Biochemist: This site asks a binder to cover exposed aromatic and sulfur-containing side chains while accommodating charges of both signs and open loop backbone around them. The target is a winged helix-turn-helix domain-containing protein from Pseudomonas, possibly just one domain of it, and the binder is an 88-residue minibinder.

Target: ASLLLDPTRMCLIGDYKKLDVSFPEMKILEAFAETRNQILSHDEIARIMGLNITFYDPRALEKSISRLRGKIKGMYGTNAIQSIRGHGYRLVRGLISTA

Starting binder: MSRREREEEERRRTREESEQLYGELKEFLEYLKKKVKNPEDARNPRRYLRSIREWLGENRDNFSEEFLEEVEEILRESERYLEEVKRQ

This is the structural model for those sequences.
Amino acid sequence: ASLLLDPTRMCLIGDYKKLDVSFPEMKILEAFAETRNQILSHDEIARIMGLNITFYDPRALEKSISRLRGKIKGMYGTNAIQSIRGHGYRLVRGLISTA
Amino acid sequence: MSRREREEEERRRTREESEQLYGELKEFLEYLKKKVKNPEDARNPRRYLRSIREWLGENRDNFSEEFLEEVEEILRESERYLEEVKRQ
Repeated sequence: ASLLLDPTRMCLIGDYKKLDVSFPEMKILEAFAETRNQILSHDEIARIMGLNITFYDPRALEKSISRLRGKIKGMYGTNAIQSIRGHGYRLVRGLISTA
Repeated sequence: MSRREREEEERRRTREESEQLYGELKEFLEYLKKKVKNPEDARNPRRYLRSIREWLGENRDNFSEEFLEEVEEILRESERYLEEVKRQ
């Protein structure tokens, strides 16, 4: 994997850099890395964020993912999280492993 | 959207934000006690707590005093734990 998630220290580690992530961002990245196909549905992400999955505001979820995607692109130059229209999001395969 | 509908939506959003933050901080405290054992582990978790306090300071008018008191209790316990880890 190109990047290593350190869930104890809440950072995403590259070759010569590390990106500090928030606690919910860490949990989202960890969940992506632990799924077989690197896909999380909207409801799965909402649950990780602590939103009420029955009636959460999808804009809050979209904003959080957009911010996380932007942080990774800014530090590492890669578009790490891709939307799956109508379902959720995919992490680029093999990009992130956990320590 | 009527005035009543806008006011109900805002109260719902505020309640959702409060519930989300409270749950996140409770999970964070559990994570600290489970994973953060050494001083070198604590740097980013401490920075995250500081950012939460700053954000709450900027947004405290959006939340009830009752909620702010509950969150403060969790924040103090989290900080106390991190301070004990630092002293090892």

How do they meet?

Structural biologist: All the structures and binding changes here are computed, with nothing measured. The binder's first two helices lie across the target's Met10, Phe23, Pro24 and Met26, bordered by Arg9, Asp20 and Lys27. Each step is compared with the working design, the best one so far.

Biochemist: How's binding affected by F28M+E40R?

Structural biologist: Very negatively, the prediction says. The binder's Phe28, in helix 1, rests against the target's Phe23, while Glu40, in helix 2, only grazes the target's Arg9. The variant has no reliable placement. Losing a ring and bringing like charges together could both hurt.

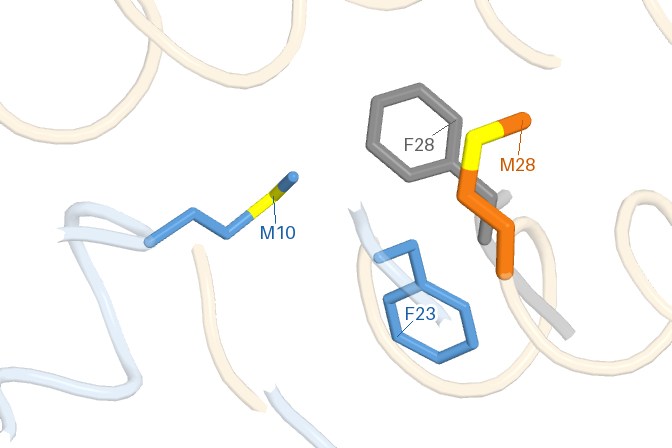
F28M near target Met10 and Phe23, with the old side chain gray, the new one orange and target residues blue, as in all close-ups. These views use one predicted model apiece and draw its polar contacts as dashes; the text counts only contacts that most of the models share.

Biochemist: Can Q20N+P45N be regarded as beneficial for engaging the target?

Structural biologist: No, it is predicted to be severely detrimental. The binder's Gln20, in helix 1, hydrogen-bonds to the target's Met49 backbone and touches Leu51; Pro45, in helix 2, lies on the target's Met10. Asparagine shortens the first and makes the second polar, and no convincing complex emerges.

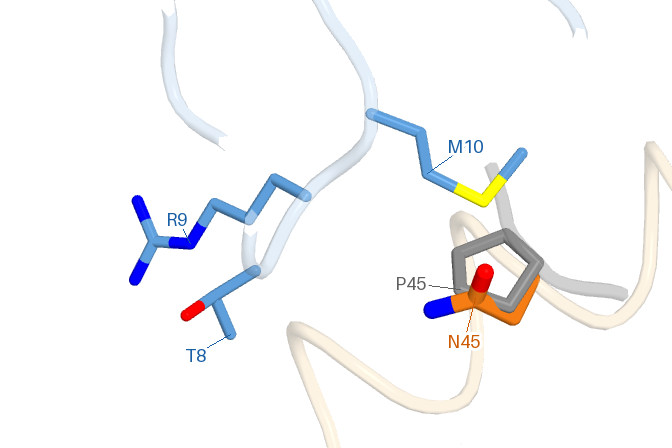
P45N laid onto the earlier pose, beside target Thr8, Arg9 and Met10.

Biochemist: What would you expect from E27Y+R47Y?

Structural biologist: Weaker binding is predicted. The binder's Tyr27 still touches the target's Phe23, as glutamate did, but gives up a salt bridge to Lys27. At binder position 47, arginine's bridge to the target's Asp20 goes, and tyrosine finds no lasting partner. Either edit could be responsible.

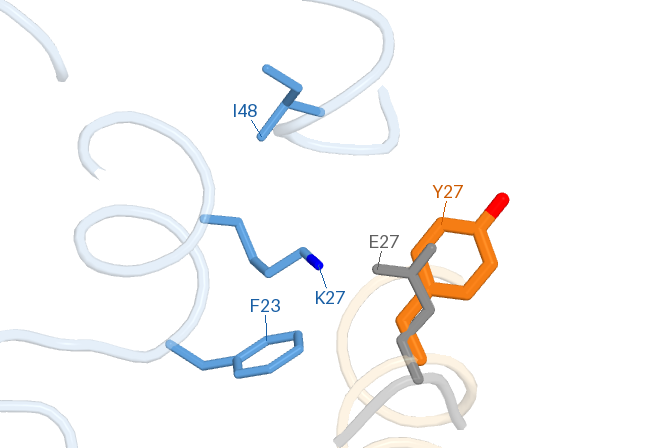
E27Y beside target Phe23, Lys27 and Ile48.

Biochemist: What does E24D+K35F do to binding?

Structural biologist: Predicted binding drops sharply. In the binder's first helix, Glu24 leans on the target's Pro24, and Lys35 just brushes Thr8. Aspartate has less reach and phenylalanine has no charge, but with the variant's position uncertain, I can't separate their effects.

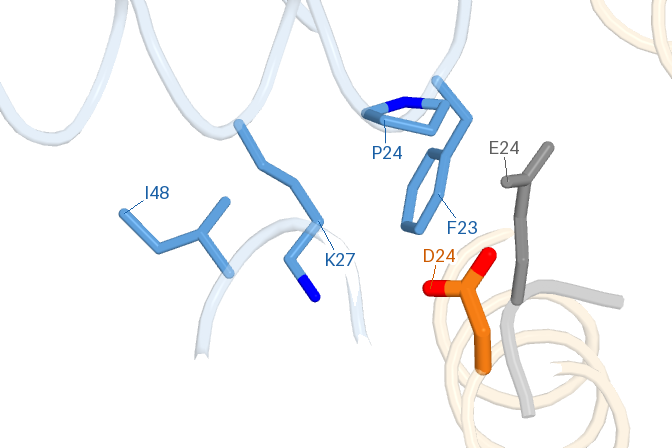
E24D near target Phe23, Pro24, Lys27 and Ile48.

Biochemist: Does Y48T count as beneficial?

Structural biologist: No, it comes out strongly detrimental in the model. The binder's Tyr48, in helix 2, spreads across the target's Met10, Ser22, Phe23 and Pro24. With threonine there is no dependable fit, presumably because a short, branched side chain cannot cover that surface.

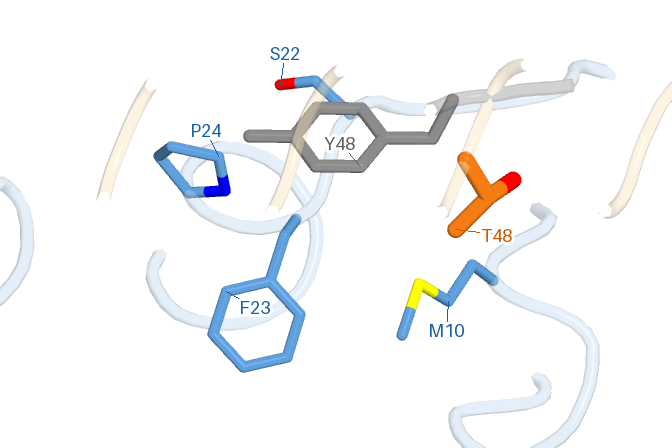
Y48T with target Met10, Ser22, Phe23 and Pro24.

Biochemist: What should I expect from F28L alone?

Structural biologist: Much weaker binding is expected. Leucine still touches the target's Phe23, but other contacts shift. The binder's Tyr31 leaves the target's Met10, and its Asn44 loses hydrogen bonds to the Met10 backbone and Asp20, though it gains contact with Arg9. I infer that phenylalanine's shape helps seat both helices.

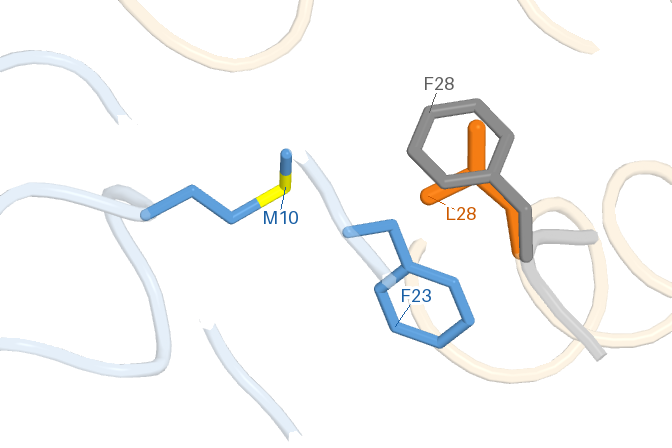
F28L beside target Met10 and Phe23.

Biochemist: And how's binding affected by F28A?

Structural biologist: Negatively, by a large predicted margin. Alanine removes the binder's ring that meets the target's Phe23, and the model cannot place the binder with confidence. A methyl group probably leaves a gap in the nonpolar center.

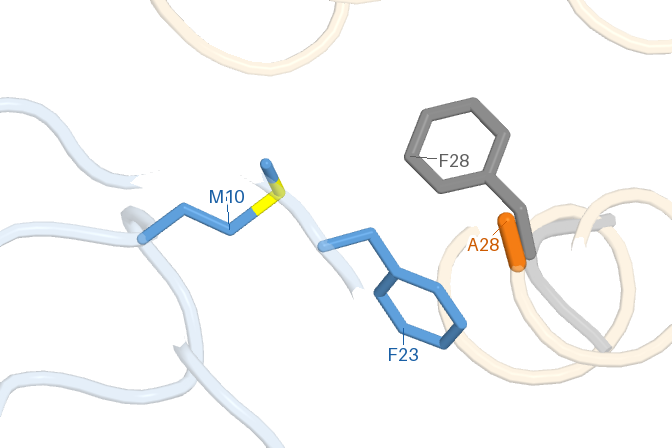
F28A laid onto the earlier pose, near target Met10 and Phe23.

Biochemist: Would you call Q20D beneficial?

Structural biologist: No, it is computed to be detrimental. The binder's new aspartate stays against the target's Leu51 but loses glutamine's hydrogen bond to the Met49 backbone. A shorter, charged group with no hydrogen to donate may suit this loop edge poorly.

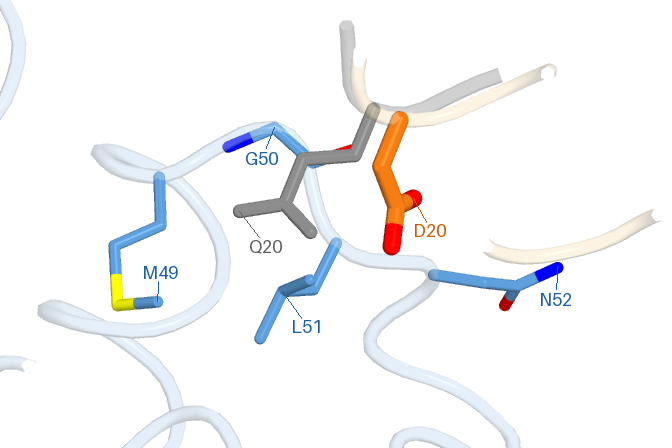
Q20D beside target Met49, Gly50, Leu51 and Asn52.

Biochemist: What would you expect if T14A+P45N were applied?

Structural biologist: The prediction is far weaker binding. The binder's Thr14, in helix 1, has no regular partner on the target, whereas Pro45 covers part of Met10. Again no reliable complex forms. Suspicion falls on P45N, shared with an earlier step, although it never appears alone.

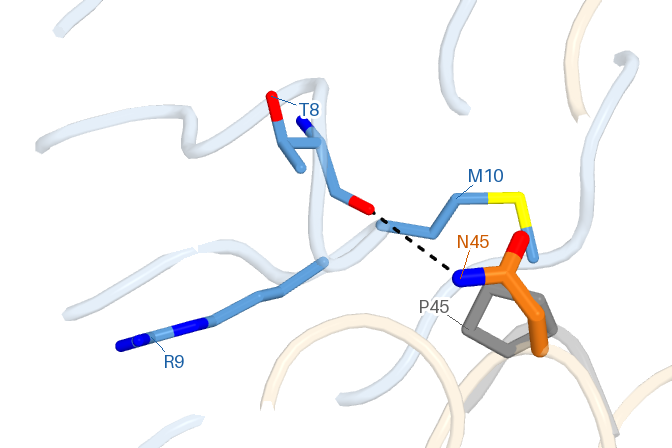
P45N near target Thr8, Arg9 and Met10.

Biochemist: How does binding respond to E27G+K35R?

Structural biologist: Positively, in the prediction, so this becomes the working design. The binder's Gly27 gives up the bridge to the target's Lys27 and most contact with Phe23. But Arg35, unlike the lysine, lies against the target's Pro7 and forms a salt bridge with Glu30. The binder's Asn44 also settles onto Met10, losing its hydrogen bond to Asp20. Arginine's reach is a plausible explanation, but the edits share the credit.

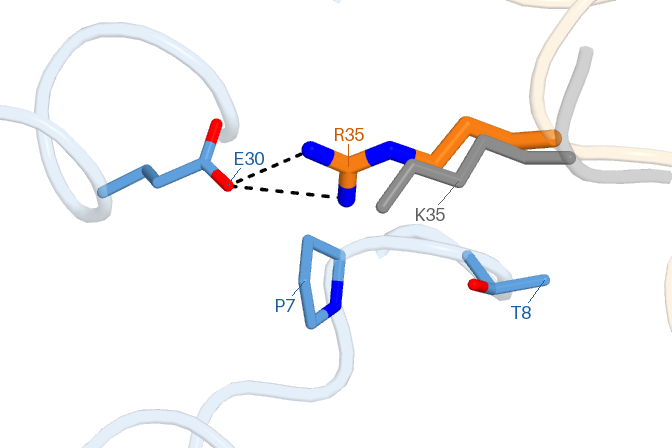
K35R with target Pro7, Thr8 and Glu30.

Biochemist: Can E24M+F28L be considered beneficial on that background?

Structural biologist: No, the model finds it highly detrimental. The binder's Met24 keeps contact with the target's Pro24 and adds Phe23, which Leu28 also touches. Yet the binder's Asn44 pulls away from Met10 and Asp20. That echoes F28L alone, so extra nonpolar contact nearby apparently doesn't make up for the ring.

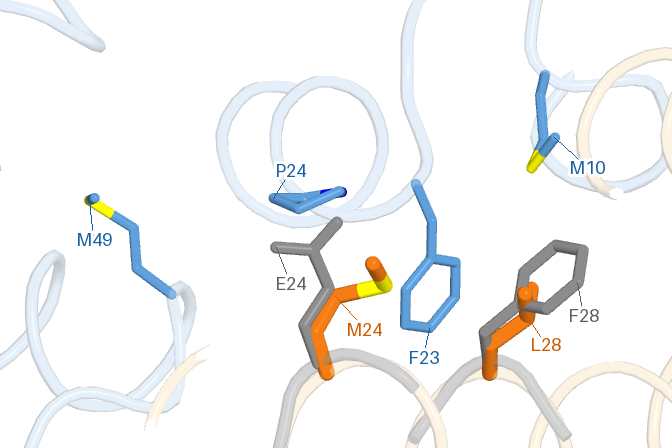
E24M+F28L near target Met10, Phe23, Pro24 and Met49.

Biochemist: What do you anticipate for Q20A+N44Y?

Structural biologist: Much weaker binding is predicted. By now the binder's Gln20 simply rests on the target's Leu51. Asn44, in helix 2, hydrogen-bonds to the target's backbone at Arg9 and Met10, a job that a compact amide suits better than a bulky phenol. The variant has no trustworthy placement, and either edit may contribute.

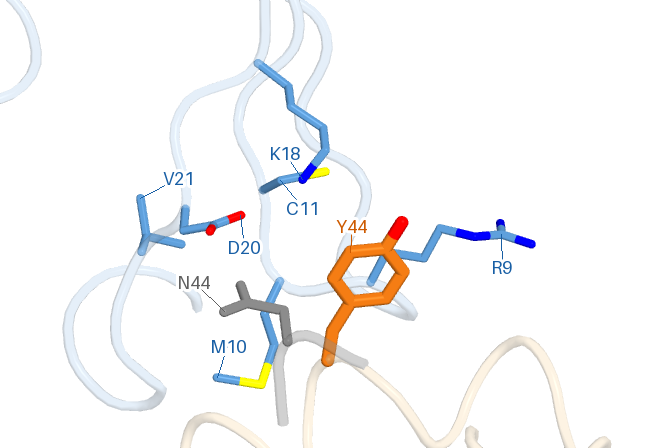
N44Y among target Arg9, Met10, Cys11, Lys18, Asp20 and Val21.

Biochemist: How's binding affected by F28H+R47K?

Structural biologist: Very negatively, as modelled. The binder's His28 still meets the target's Phe23, and Lys47 keeps the bridge to Asp20, though without arginine's packing. The binder's Asn44 trades contact with Met10 for a hydrogen bond to Asp20, and its Arg13 nears the target's like-charged Arg59. Histidine may be too polar here, but it isn't isolated.

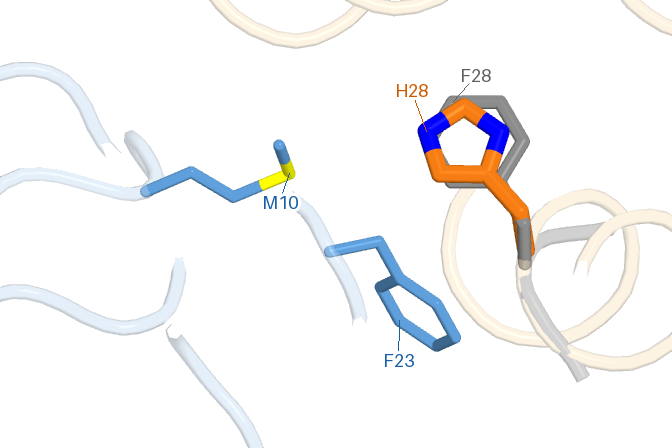
F28H beside target Met10 and Phe23.

Biochemist: Is F28W+Y31L beneficial for engagement?

Structural biologist: No, it is predicted to be detrimental, and the binder sits differently. Its Tyr31, in helix 1, hydrogen-bonds to the target's Thr8 backbone and covers Thr8, Met10, Phe23 and Met26; leucine retains only the Thr8 packing. Tryptophan at binder position 28 meets Met10 instead of Phe23. Redistributing the bulk seems to spoil the fit.

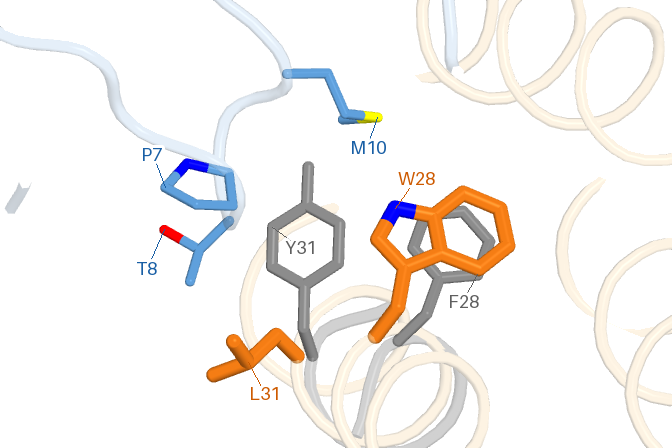
Y31L+F28W near target Pro7, Thr8 and Met10, with the old binder laid onto the new pose.

Biochemist: What would you expect from Y31H?

Structural biologist: Weaker binding is expected. The binder again shifts, its His31 touching the target's Thr8 and Arg9 without tyrosine's backbone hydrogen bond or its reach to Met10, Phe23 and Met26. A smaller, more polar ring seems unable to do both jobs.

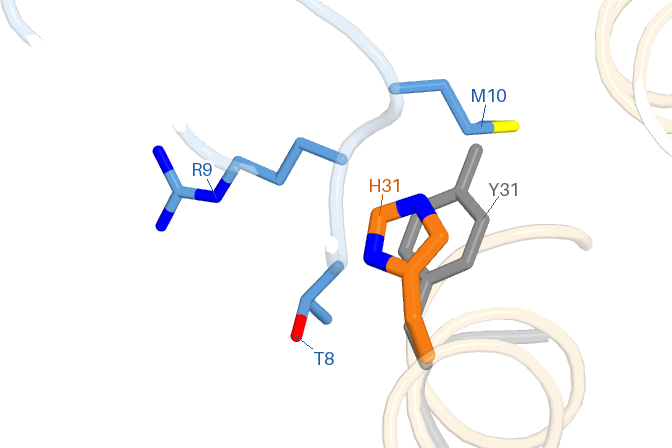
Y31H near target Thr8, Arg9 and Met10, with the old binder laid onto the new pose.

Biochemist: What does G23N do to binding?

Structural biologist: It improves predicted binding and joins the working design. The binder's Gly23, in helix 1, makes no lasting contact. Asparagine reaches the target's loop at Gly50, packing there and hydrogen-bonding to its backbone, and the binder's Gln20 now touches Gly50 too. A target glycine leaves its backbone accessible, which probably suits a small amide.

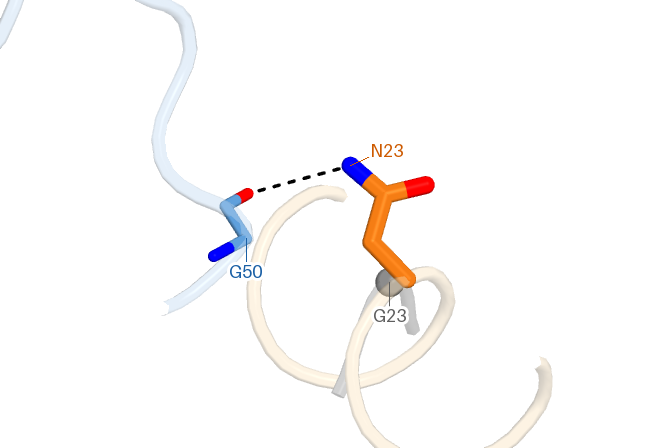
G23N beside target Gly50.

Biochemist: Can R35Y be regarded as beneficial?

Structural biologist: No, the computed effect is strongly detrimental. The binder's Tyr35 merely skims the target's Thr8, giving up arginine's contact with Pro7 and bridge to Glu30. The binder's Asn44 also loses its hold on Met10. Arginine's length and charge apparently outweigh its closeness to the target's positive Lys27.

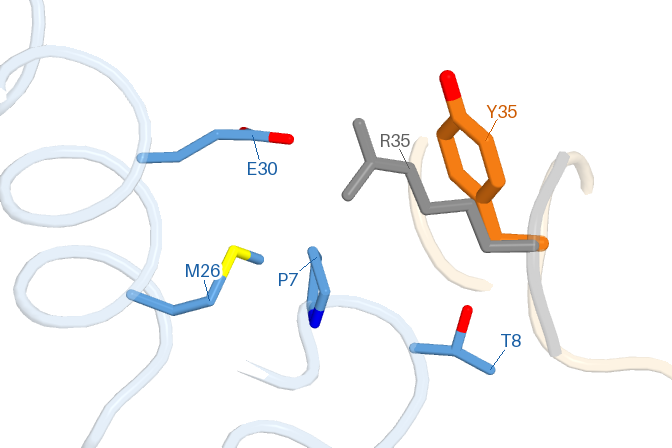
R35Y near target Pro7, Thr8, Met26 and Glu30.

Biochemist: What would you expect with K86R?

Structural biologist: Binding is expected to stay roughly unchanged. Binder position 86 is in helix 3, where neither lysine nor arginine makes steady contact with the target, and the charge is preserved. The edit isn't carried forward.

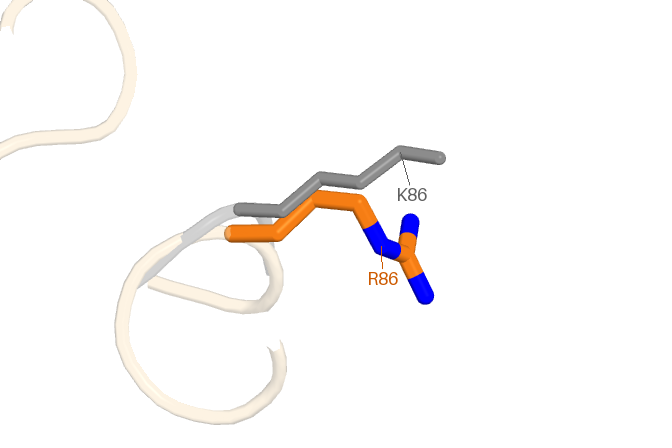
K86R, with no target residue close enough to be drawn.

Biochemist: So which design is best overall?

Structural biologist: The one carrying G23N+E27G+K35R. Its predicted binding is far better than the starting binder's, and its interface is modelled with confidence.

Final binder: MSRREREEEERRRTREESEQLYNELKGFLEYLKKRVKNPEDARNPRRYLRSIREWLGENRDNFSEEFLEEVEEILRESERYLEEVKRQ

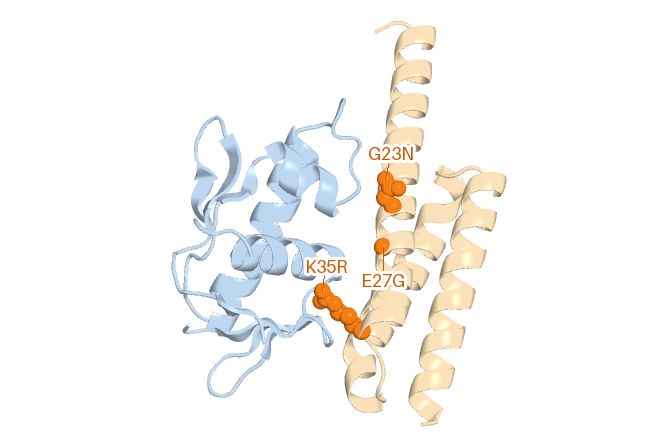
The whole final complex, with the target pale blue, the binder pale orange and side chains that differ from the start as orange spheres.

Biochemist: What does this target want from a binder?

Structural biologist: The predictions favor an aromatic center over the target's Met10 and Phe23: phenylalanine at binder position 28, tyrosine at 48, and tyrosine at 31, where it also bonds to the Thr8 backbone. Around that, they favor neutral amides facing the target's backbone, namely the binder's Asn23 and Gln20 at the Gly50 loop and, on less direct evidence, Asn44 at Arg9 and Met10.

At the rim, they favor the binder's Arg35 against the target's Glu30. The best design also pairs its Arg47 with the target's Asp20, and its Glu40 and Asp41 with Arg9, though their individual worth is unknown. Binder position 27 can do without its salt bridge, at least alongside Arg35.

The predictions argue against shrinking the central rings, putting aspartate at binder position 20 or tyrosine at 35, and, more tentatively, replacing the binder's Pro45 with asparagine. Merely touching the same target residue is not enough: the favored side chains also leave most neighboring contacts in place.